The target is a bacterial PilZ domain-containing protein, or possibly one domain of it, and the binder is a nanobody.

Target sequence: MRNITFSSAGIQNHRRDRRLSMLRLNLEADGIEYNSCDWGLGGIRVEGLIPDRKLDESLPIKGSGVRKEQYLFIEVMATIVRINEAEAETALRFDDLTAEDLDTLEALITGRRITA

Starting nanobody: DVQLVESGGGLVQAGGSLRVSCAASGRTSSIPITGWFRQAPGKEREFVAAISWIGSHPYYADSVKGRFTISRDSAKNTVYLQMNSLKPEDTAVYYCAALPPRRVVILSSSDEYNYWGQGTQVTVSS

Predicted complex (target, then binder):
């Protein structure tokens, strides 16, 4: 598995996997849907600003993606770590991923089939 | 508590195009995935395409990839299947289906889907 880094979360980001930047992880926050710019096991950068939310705020989010024939879904807490108003982008760090959440994200990245 | 109604089926010549629609009503916020299946006479129902409610990320069966396009109009709670370059083997009843949120769903498995429409006939003549 290639190393996965997203670019904006205060996490050192010296390398980015283009294939993961093309894999879409759809995010819903406060009932509003956002497309990923990039994402990895540590977090996600999305197109758009999240209304009424501020830097360092933790909020519940829903993430979903489709890889091959699998639809994968997680619900986790995430912390806003960067707001880029000029480009209308928000970066979030995933908080306290469970082993199950991590397995789900890894399966989306690798295309591995999860058995229910 | 969710109803799905297909429309747009009909007769079309091979090589032609047709768009079928799936209108959803009821508690549509509870169905994050909408799929299309089809069944020809004497054959098992087969997966065609699916699209997720969160984002518009489509997934296609290999037999239709590059020819069919699935899309969504959230304002109308409607999912479309645009079928181009139609072949006689595409002749089938096309069913719309939907399912509630789950951590892992196998999109191509008809057993995963909880809600089904009545179907619309698509006939492709040579």
């Amino acid at each position: 598995m290639r190393n996965i880094t997203f670019s904006s979360a205060g996490i050192q980001n010296h390398r980015r996997d283009r294939r993961l930047s093309m894999l879409r992880l759809n995010l819903e926050a406060d009932g509003i849907e956002y497309n990923s710019c990039d994402w990895g096991l540590g977090g996600i950068r999305v197109e758009g600003l999240i209304p009424d939310r501020k830097l360092d705020e933790s909020l519940p989010i829903k993430g979903s993606g489709v890889r091959k024939e699998q639809y994968l879904f997680i619900e986790v807490m995430a912390t806003i770590v960067r707001i880029n108003e000029a480009e209308a982008e928000t970066a979030l760090r995933f908080d306290d991923l469970t082993a199950e959440d991590l397995d789900t994200l890894e399966a989306l990245i690798t295309g591995r089939r999860i058995t229910a | 508590d969710v109803q799905l109604v297909e429309s747009g089926g009909g007769l079309v010549q091979a090589g032609g195009s047709l768009r079928v629609s799936c209108a959803a009503s009821g508690r549509t916020s509870s169905i994050p995935i909408t799929g299309w299946f089809r069944q020809a006479p004497g054959k098992e129902r087969e997966f065609v395409a699916a699209i997720s409610w969160i984002g518009s990320h489509p997934y296609y069966a290999d037999s239709v990839k590059g020819r069919f396009t699935i899309s969504r109009d959230s304002a109308k709670n409607t999912v479309y299947l645009q079928m181009n370059s139609l072949k006689p083997e595409d002749t089938a009843v096309y069913y719309c289906a939907a399912l509630p949120p789950r951590r892992v769903v196998i999109l191509s498995s008809s057993d995963e889907y909880n809600y089904w429409g009545q179907g619309t006939q698509v006939t492709v003549s040579s």

The site centers on a target loop and strand running from Lys68 to Phe73, flanked by neighboring strands and a helix bearing Glu100. Numbering runs sequentially along each chain, not by an antibody scheme. All structures and binding effects here are computed, not measured.

## Step 1

Binder Trp53 (CDR2) grazes target Glu33, while Arg103 (CDR3) pairs backbones with target Phe73, salt-bridges Glu100 and hydrogen-bonds Thr104. What does W53H + R103Y do?

Result: A large predicted loss, with no reliable pose, so the starting design remains the current lead. Removing a positive charge beside the acidic helix may contribute.

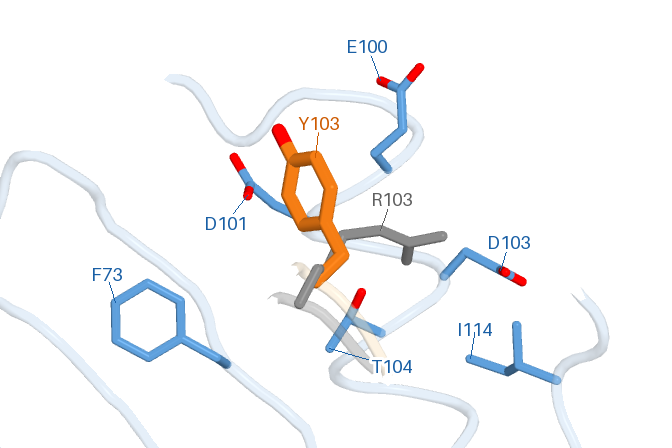
R103Y near target Phe73, Glu100 and Thr104, with the old side chain gray, the new one orange and target residues blue. Dashes in these pictures mark polar contacts in a single prediction; a bond that most other predictions lack is treated as absent in the text.

## Step 2

Binder Tyr59 (CDR2) lies against target Val66, Lys68 and Glu69, and Val104 (CDR3) against target Leu72 and Ile114. How does Y59G + V104I fare?

Result: It is predicted to bind far worse and is dropped. No dependable pose emerges; glycine may leave a gap, or isoleucine may crowd its neighbors.

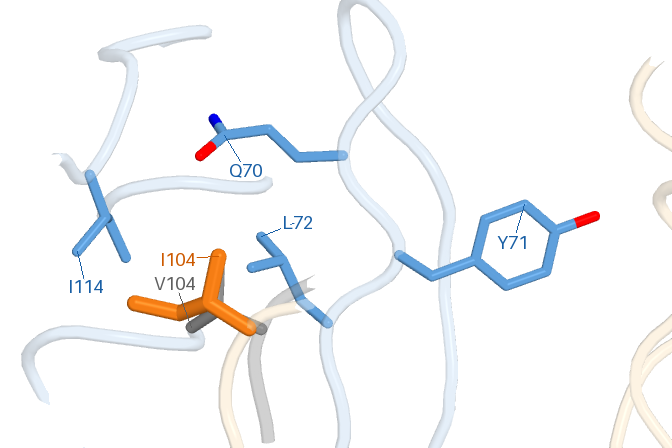
V104I beside target Leu72 and Ile114.

## Step 3

In CDR3, Arg102 brushes target Tyr71 and Phe73, and Val105 pairs backbones with Tyr71. What follows from R102S + V105R?

Result: The pair underperforms in silico and is discarded. Arg105 keeps the pairing and packs against Tyr71, but binder Ser52 and Gly55 lose their contacts, suggesting that CDR2 is displaced.

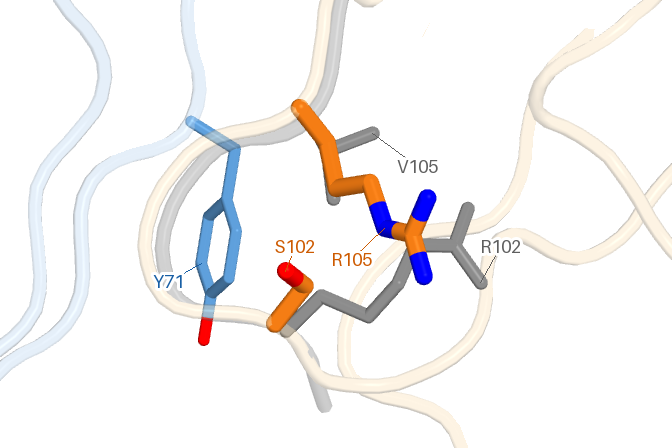
R102S + V105R near target Tyr71.

## Step 4

Binder Ile106 (CDR3) rests on target Glu69 and Gln70, while Arg102 sits at the interface's edge. What about R102E + I106Y?

Result: A predicted loss, so neither swap stays. Tyr106 reaches target Arg113 and hydrogen-bonds Gln70 and the Ile114 backbone, while binder Tyr59 leaves Lys68. Those extra bonds may be offset by placing Glu102 near an acidic surface.

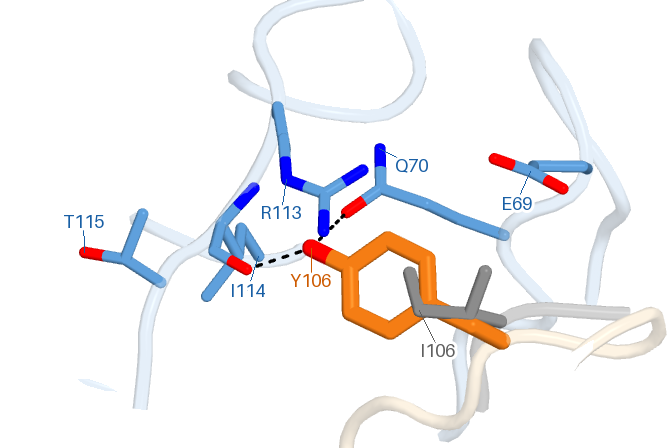
I106Y among target Glu69, Gln70, Arg113 and Ile114.

## Step 5

Binder Tyr59 covers target Val66, Lys68 and Glu69, and Ser108 (CDR3) hydrogen-bonds Glu69. How does Y59W + S108P compare?

Result: It is predicted to be neutral, and the current lead stands. Trp59 covers the same residues, and Pro108 trades the hydrogen bond for packing, which suggests that bond is replaceable.

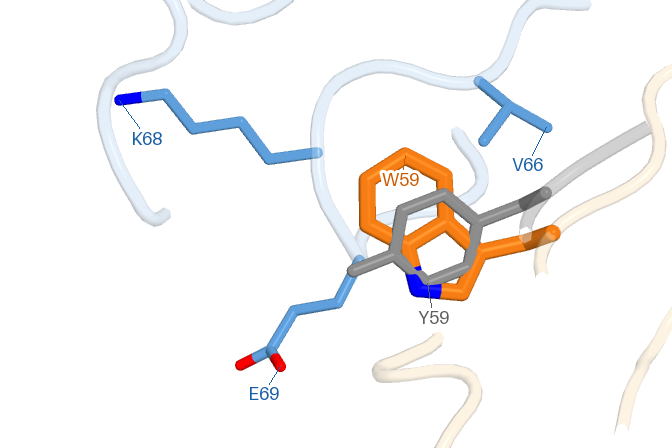
Y59W against target Val66, Lys68 and Glu69.

## Step 6

Binder Pro32 (CDR1) skims target Tyr71, while Leu107 (CDR3) contacts Val66, Glu69 and Tyr71 and pairs backbones with Glu69. What does P32I + L107M do?

Result: A large predicted gain makes this the current lead. Ile32 packs against target Tyr71 and Phe73, and Met107 keeps the backbone pairing. Binder Ile54 gains Phe73 contact and backbone hydrogen bonds to Ser64 and Tyr71. Better hydrophobic cover of the two rings is a plausible cause, though neither swap is tested alone.

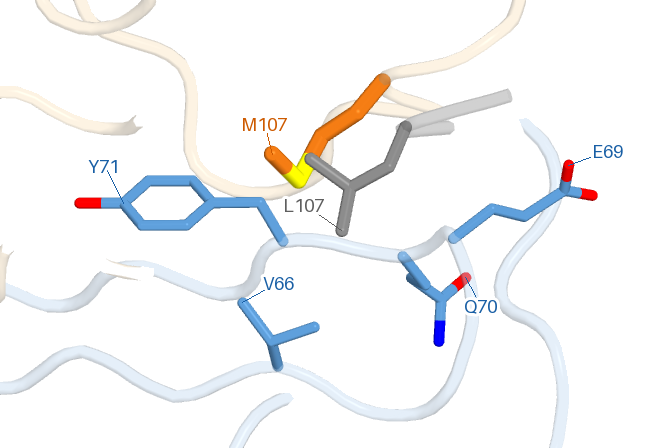
L107M beside target Val66, Glu69 and Tyr71.

## Step 7

In CDR2, Ile54 also touches target Lys62, while His57 hydrogen-bonds Ser64 and contacts Gly65, Val66 and Tyr71. How does I54L + H57P fare?

Result: It is predicted to bind worse and is set aside. Leu54 meets target Glu28 and Phe73 without the backbone bonds, and Pro57 only grazes Val66. Proline cannot donate hydrogen bonds and may reshape the loop.

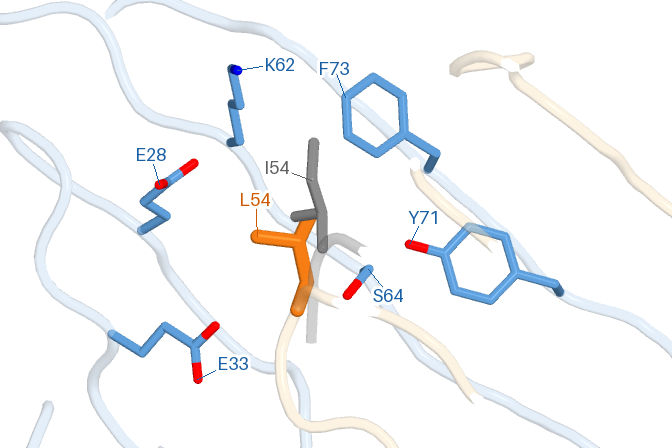
I54L near target Glu28, Lys62, Ser64 and Phe73.

## Step 8

Binder Ile33 (CDR1) leans on target Tyr71, and Ile106 on Glu69 and Gln70. What comes of I33P + I106L?

Result: The pair underperforms badly in silico and is dropped. Pro33 makes no stable contact, Leu106 loses target Gln70, and binder Ile32 leaves both rings. Proline may be bending CDR1 away.

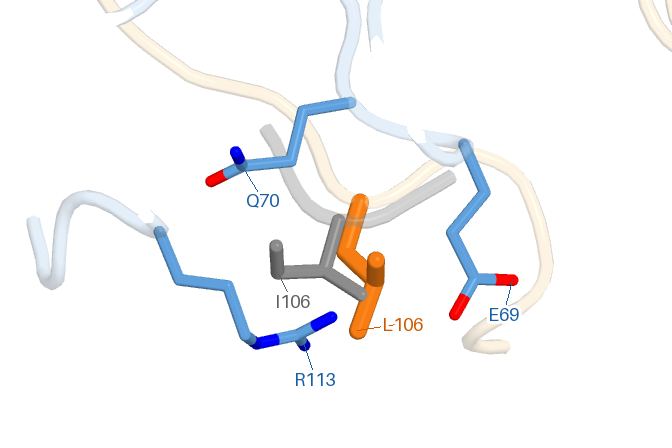
I106L near target Glu69 and Gln70.

## Step 9

Binder Ser52 (CDR2) touches target Tyr71, and Ile54 contacts Lys62 and Phe73 while its backbone bonds to Ser64 and Tyr71. What is the effect of S52T + I54V?

Result: It is predicted to be strongly deleterious, so the current lead holds. Thr52 still meets Tyr71, but Val54 makes only glancing contacts and binder His57 loses Ser64. Even single-carbon changes appear to unseat this loop.

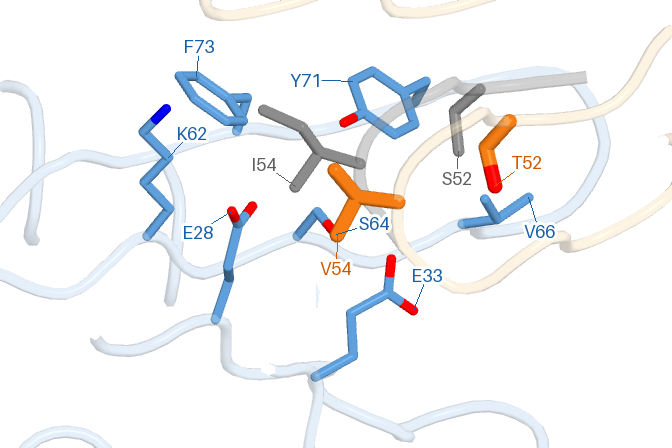
S52T + I54V near target Lys62, Ser64, Tyr71 and Phe73.

## Step 10

The backbone of binder Gly55 (CDR2) hydrogen-bonds target Glu33, while Met107 pairs with Glu69 and packs against Tyr71. How does G55S + M107F compare?

Result: A large predicted loss, and neither swap is kept. Ser55 shifts to target Asn26, Phe107 packs only against Val66, and binder Ile54 loses its backbone bonds. The turn may need glycine, or the rigid ring may fit poorly.

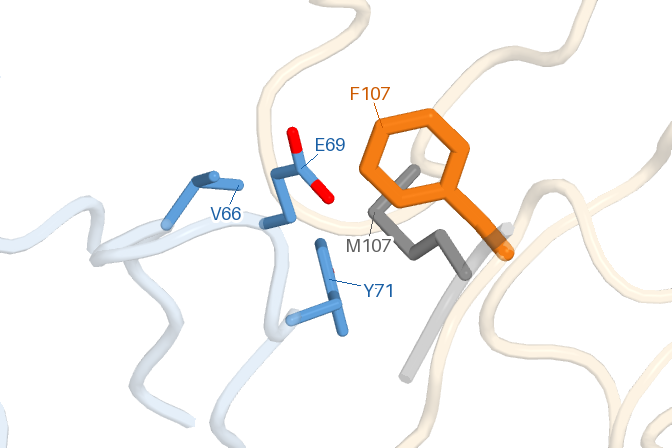
M107F near target Val66, Glu69 and Tyr71.

## Step 11

Binder Arg103 salt-bridges target Glu100 and Asp101 in the current lead, and Ser108 hydrogen-bonds Glu69. What does R103I + S108T do?

Result: It is predicted to bind much worse and is discarded. Thr108 retains its bond and Ile103 the backbone pairing with target Phe73, so the missing salt bridges are the likeliest cause.

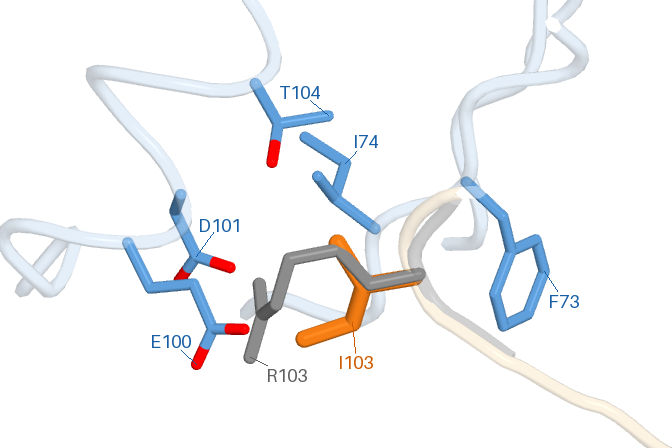
R103I beside target Phe73, Glu100, Asp101 and Thr104.

## Step 12

Binder Ser56 (CDR2) brushes target Glu33, and Leu99 (CDR3) has no stable target contact. What about S56D + L99A?

Result: The pair outperforms in silico and becomes the current lead. Neither residue gains a contact, but binder Arg103, Val105 and Met107 pick up packing against target Ile114, Tyr71 and Val66, respectively. The effect is probably indirect, perhaps through CDR3 settling.

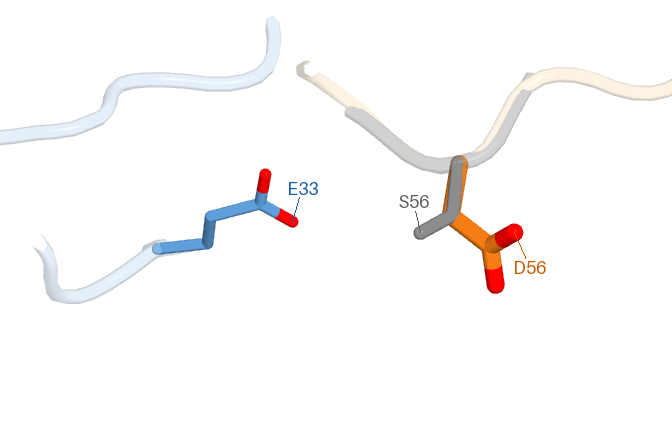
S56D near target Glu33.

## Step 13

Binder Asp56 skims target Glu33, and Tyr59 now contacts Lys68 and Glu69. How does D56S + Y59W fare?

Result: No appreciable change is predicted, and the current lead is retained. Trp59 adds target Val66, while binder Met107 loses packing against Glu69. Restoring serine at no net cost hints that Ala99 drove the previous gain, though tryptophan could mask a loss.

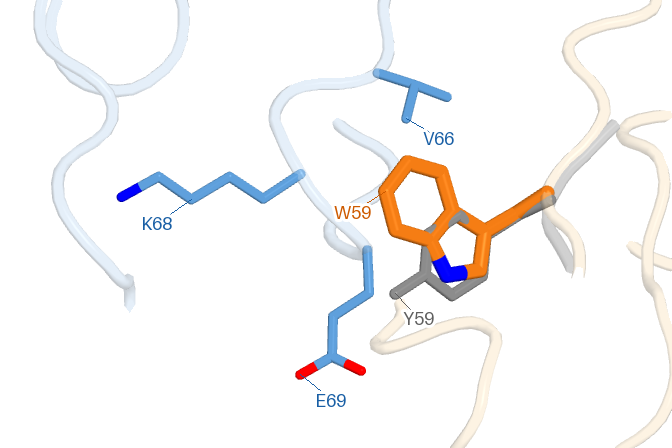
Y59W beside target Val66, Lys68 and Glu69.

## Step 14

Binder Tyr59 and Ser108 both meet target Glu69, the serine through a hydrogen bond. What follows from Y59F + S108F?

Result: It is predicted to be deleterious and is dropped. Phe59 keeps tyrosine's contacts and Phe108 packs against Glu69, but binder His57 loses target Ser64. Since proline was tolerated at 108 alongside Trp59, bulk seems a likelier problem there than the lost hydrogen bond.

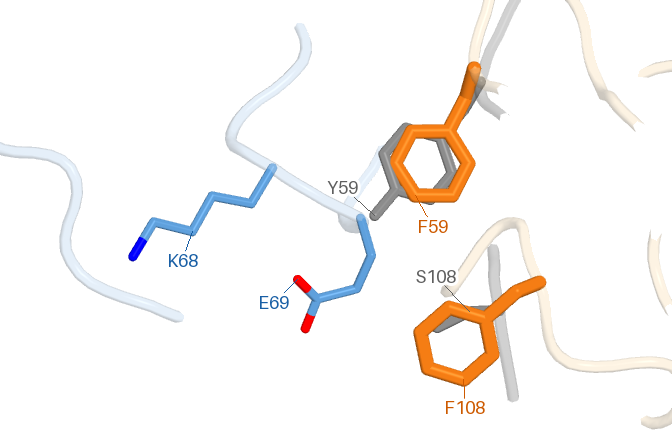
Y59F + S108F near target Lys68 and Glu69.

## Step 15

Binder Ile33 contacts target Tyr71, and Ser108 bonds to Glu69. What does I33L + S108K do?

Result: A predicted loss, leaving the current lead in place. Leu33 still touches Tyr71 and Lys108 salt-bridges Glu69, while binder Tyr59 loses Lys68. The contacts do not clearly explain the decline.

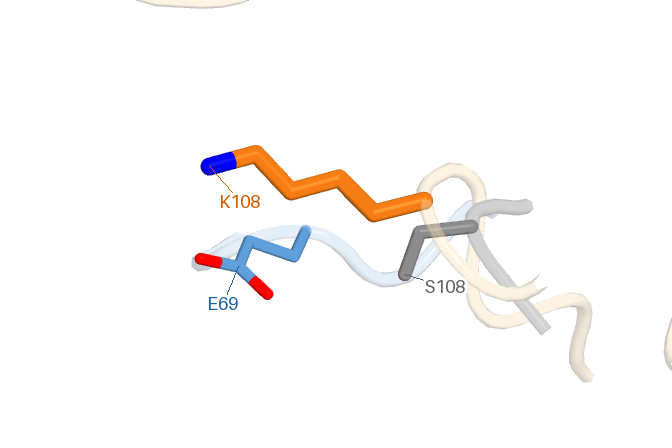
S108K beside target Glu69.

## Step 16

Binder His57 bonds to target Ser64 and lies along Gly65, Val66 and Tyr71, while Ile106 rests on Glu69 and Gln70. How does H57P + I106T compare?

Result: It underperforms in silico and is not kept. Thr106 hydrogen-bonds Gln70, but Pro57 scarcely reaches Val66. Binder Asp56 gains bonds as Ile54 and Gly55 lose theirs, again suggesting that proline rearranges CDR2.

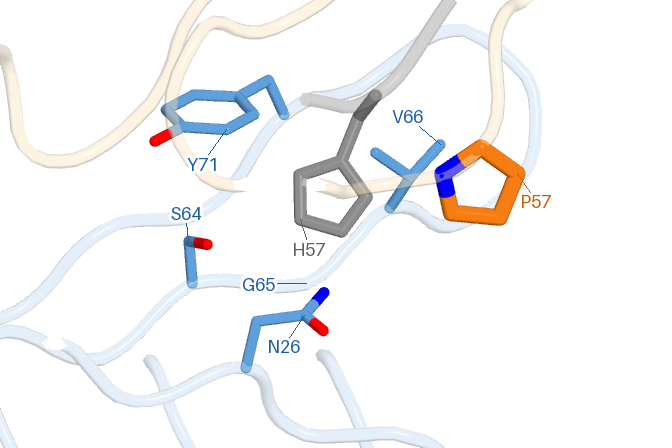
H57P near target Ser64, Gly65, Val66 and Tyr71.

## The design and its target

The best design comes from step 12 and carries P32I + S56D + L99A + L107M. It is predicted to bind far better than the start, with a confidently modelled interface.

Final nanobody: DVQLVESGGGLVQAGGSLRVSCAASGRTSSIIITGWFRQAPGKEREFVAAISWIGDHPYYADSVKGRFTISRDSAKNTVYLQMNSLKPEDTAVYYCAAAPPRRVVIMSSSDEYNYWGQGTQVTVSS

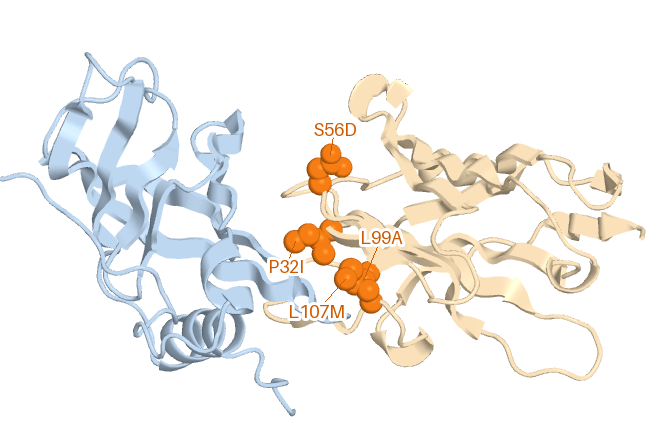
The final complex, with the target pale blue, the binder pale orange and side chains that differ from the start as orange spheres.

The predictions favor a CDR3 whose backbone pairs with target Phe73, Tyr71 and Glu69 through binder positions 103, 105 and 107. They favor arginine at 103 facing the acidic helix, where its final salt bridge is to target Asp103. Aliphatic side chains follow at 104 to 106, then flexible methionine at 107 and a compact residue at 108.

Target Tyr71 and Phe73 are best served by hydrophobic cover from binder Ile32, Ile33 and Ile54. In CDR2, the models prefer Ser52, Gly55 and His57, with tyrosine or tryptophan at 59 over the target loop.

Because the swaps come in pairs, individual blame is uncertain, but the predictions argue against proline at binder 33 or 57, an uncharged 103, and bulk at 108. They also disfavor adding a hydrogen bond or salt bridge at the expense of existing contacts.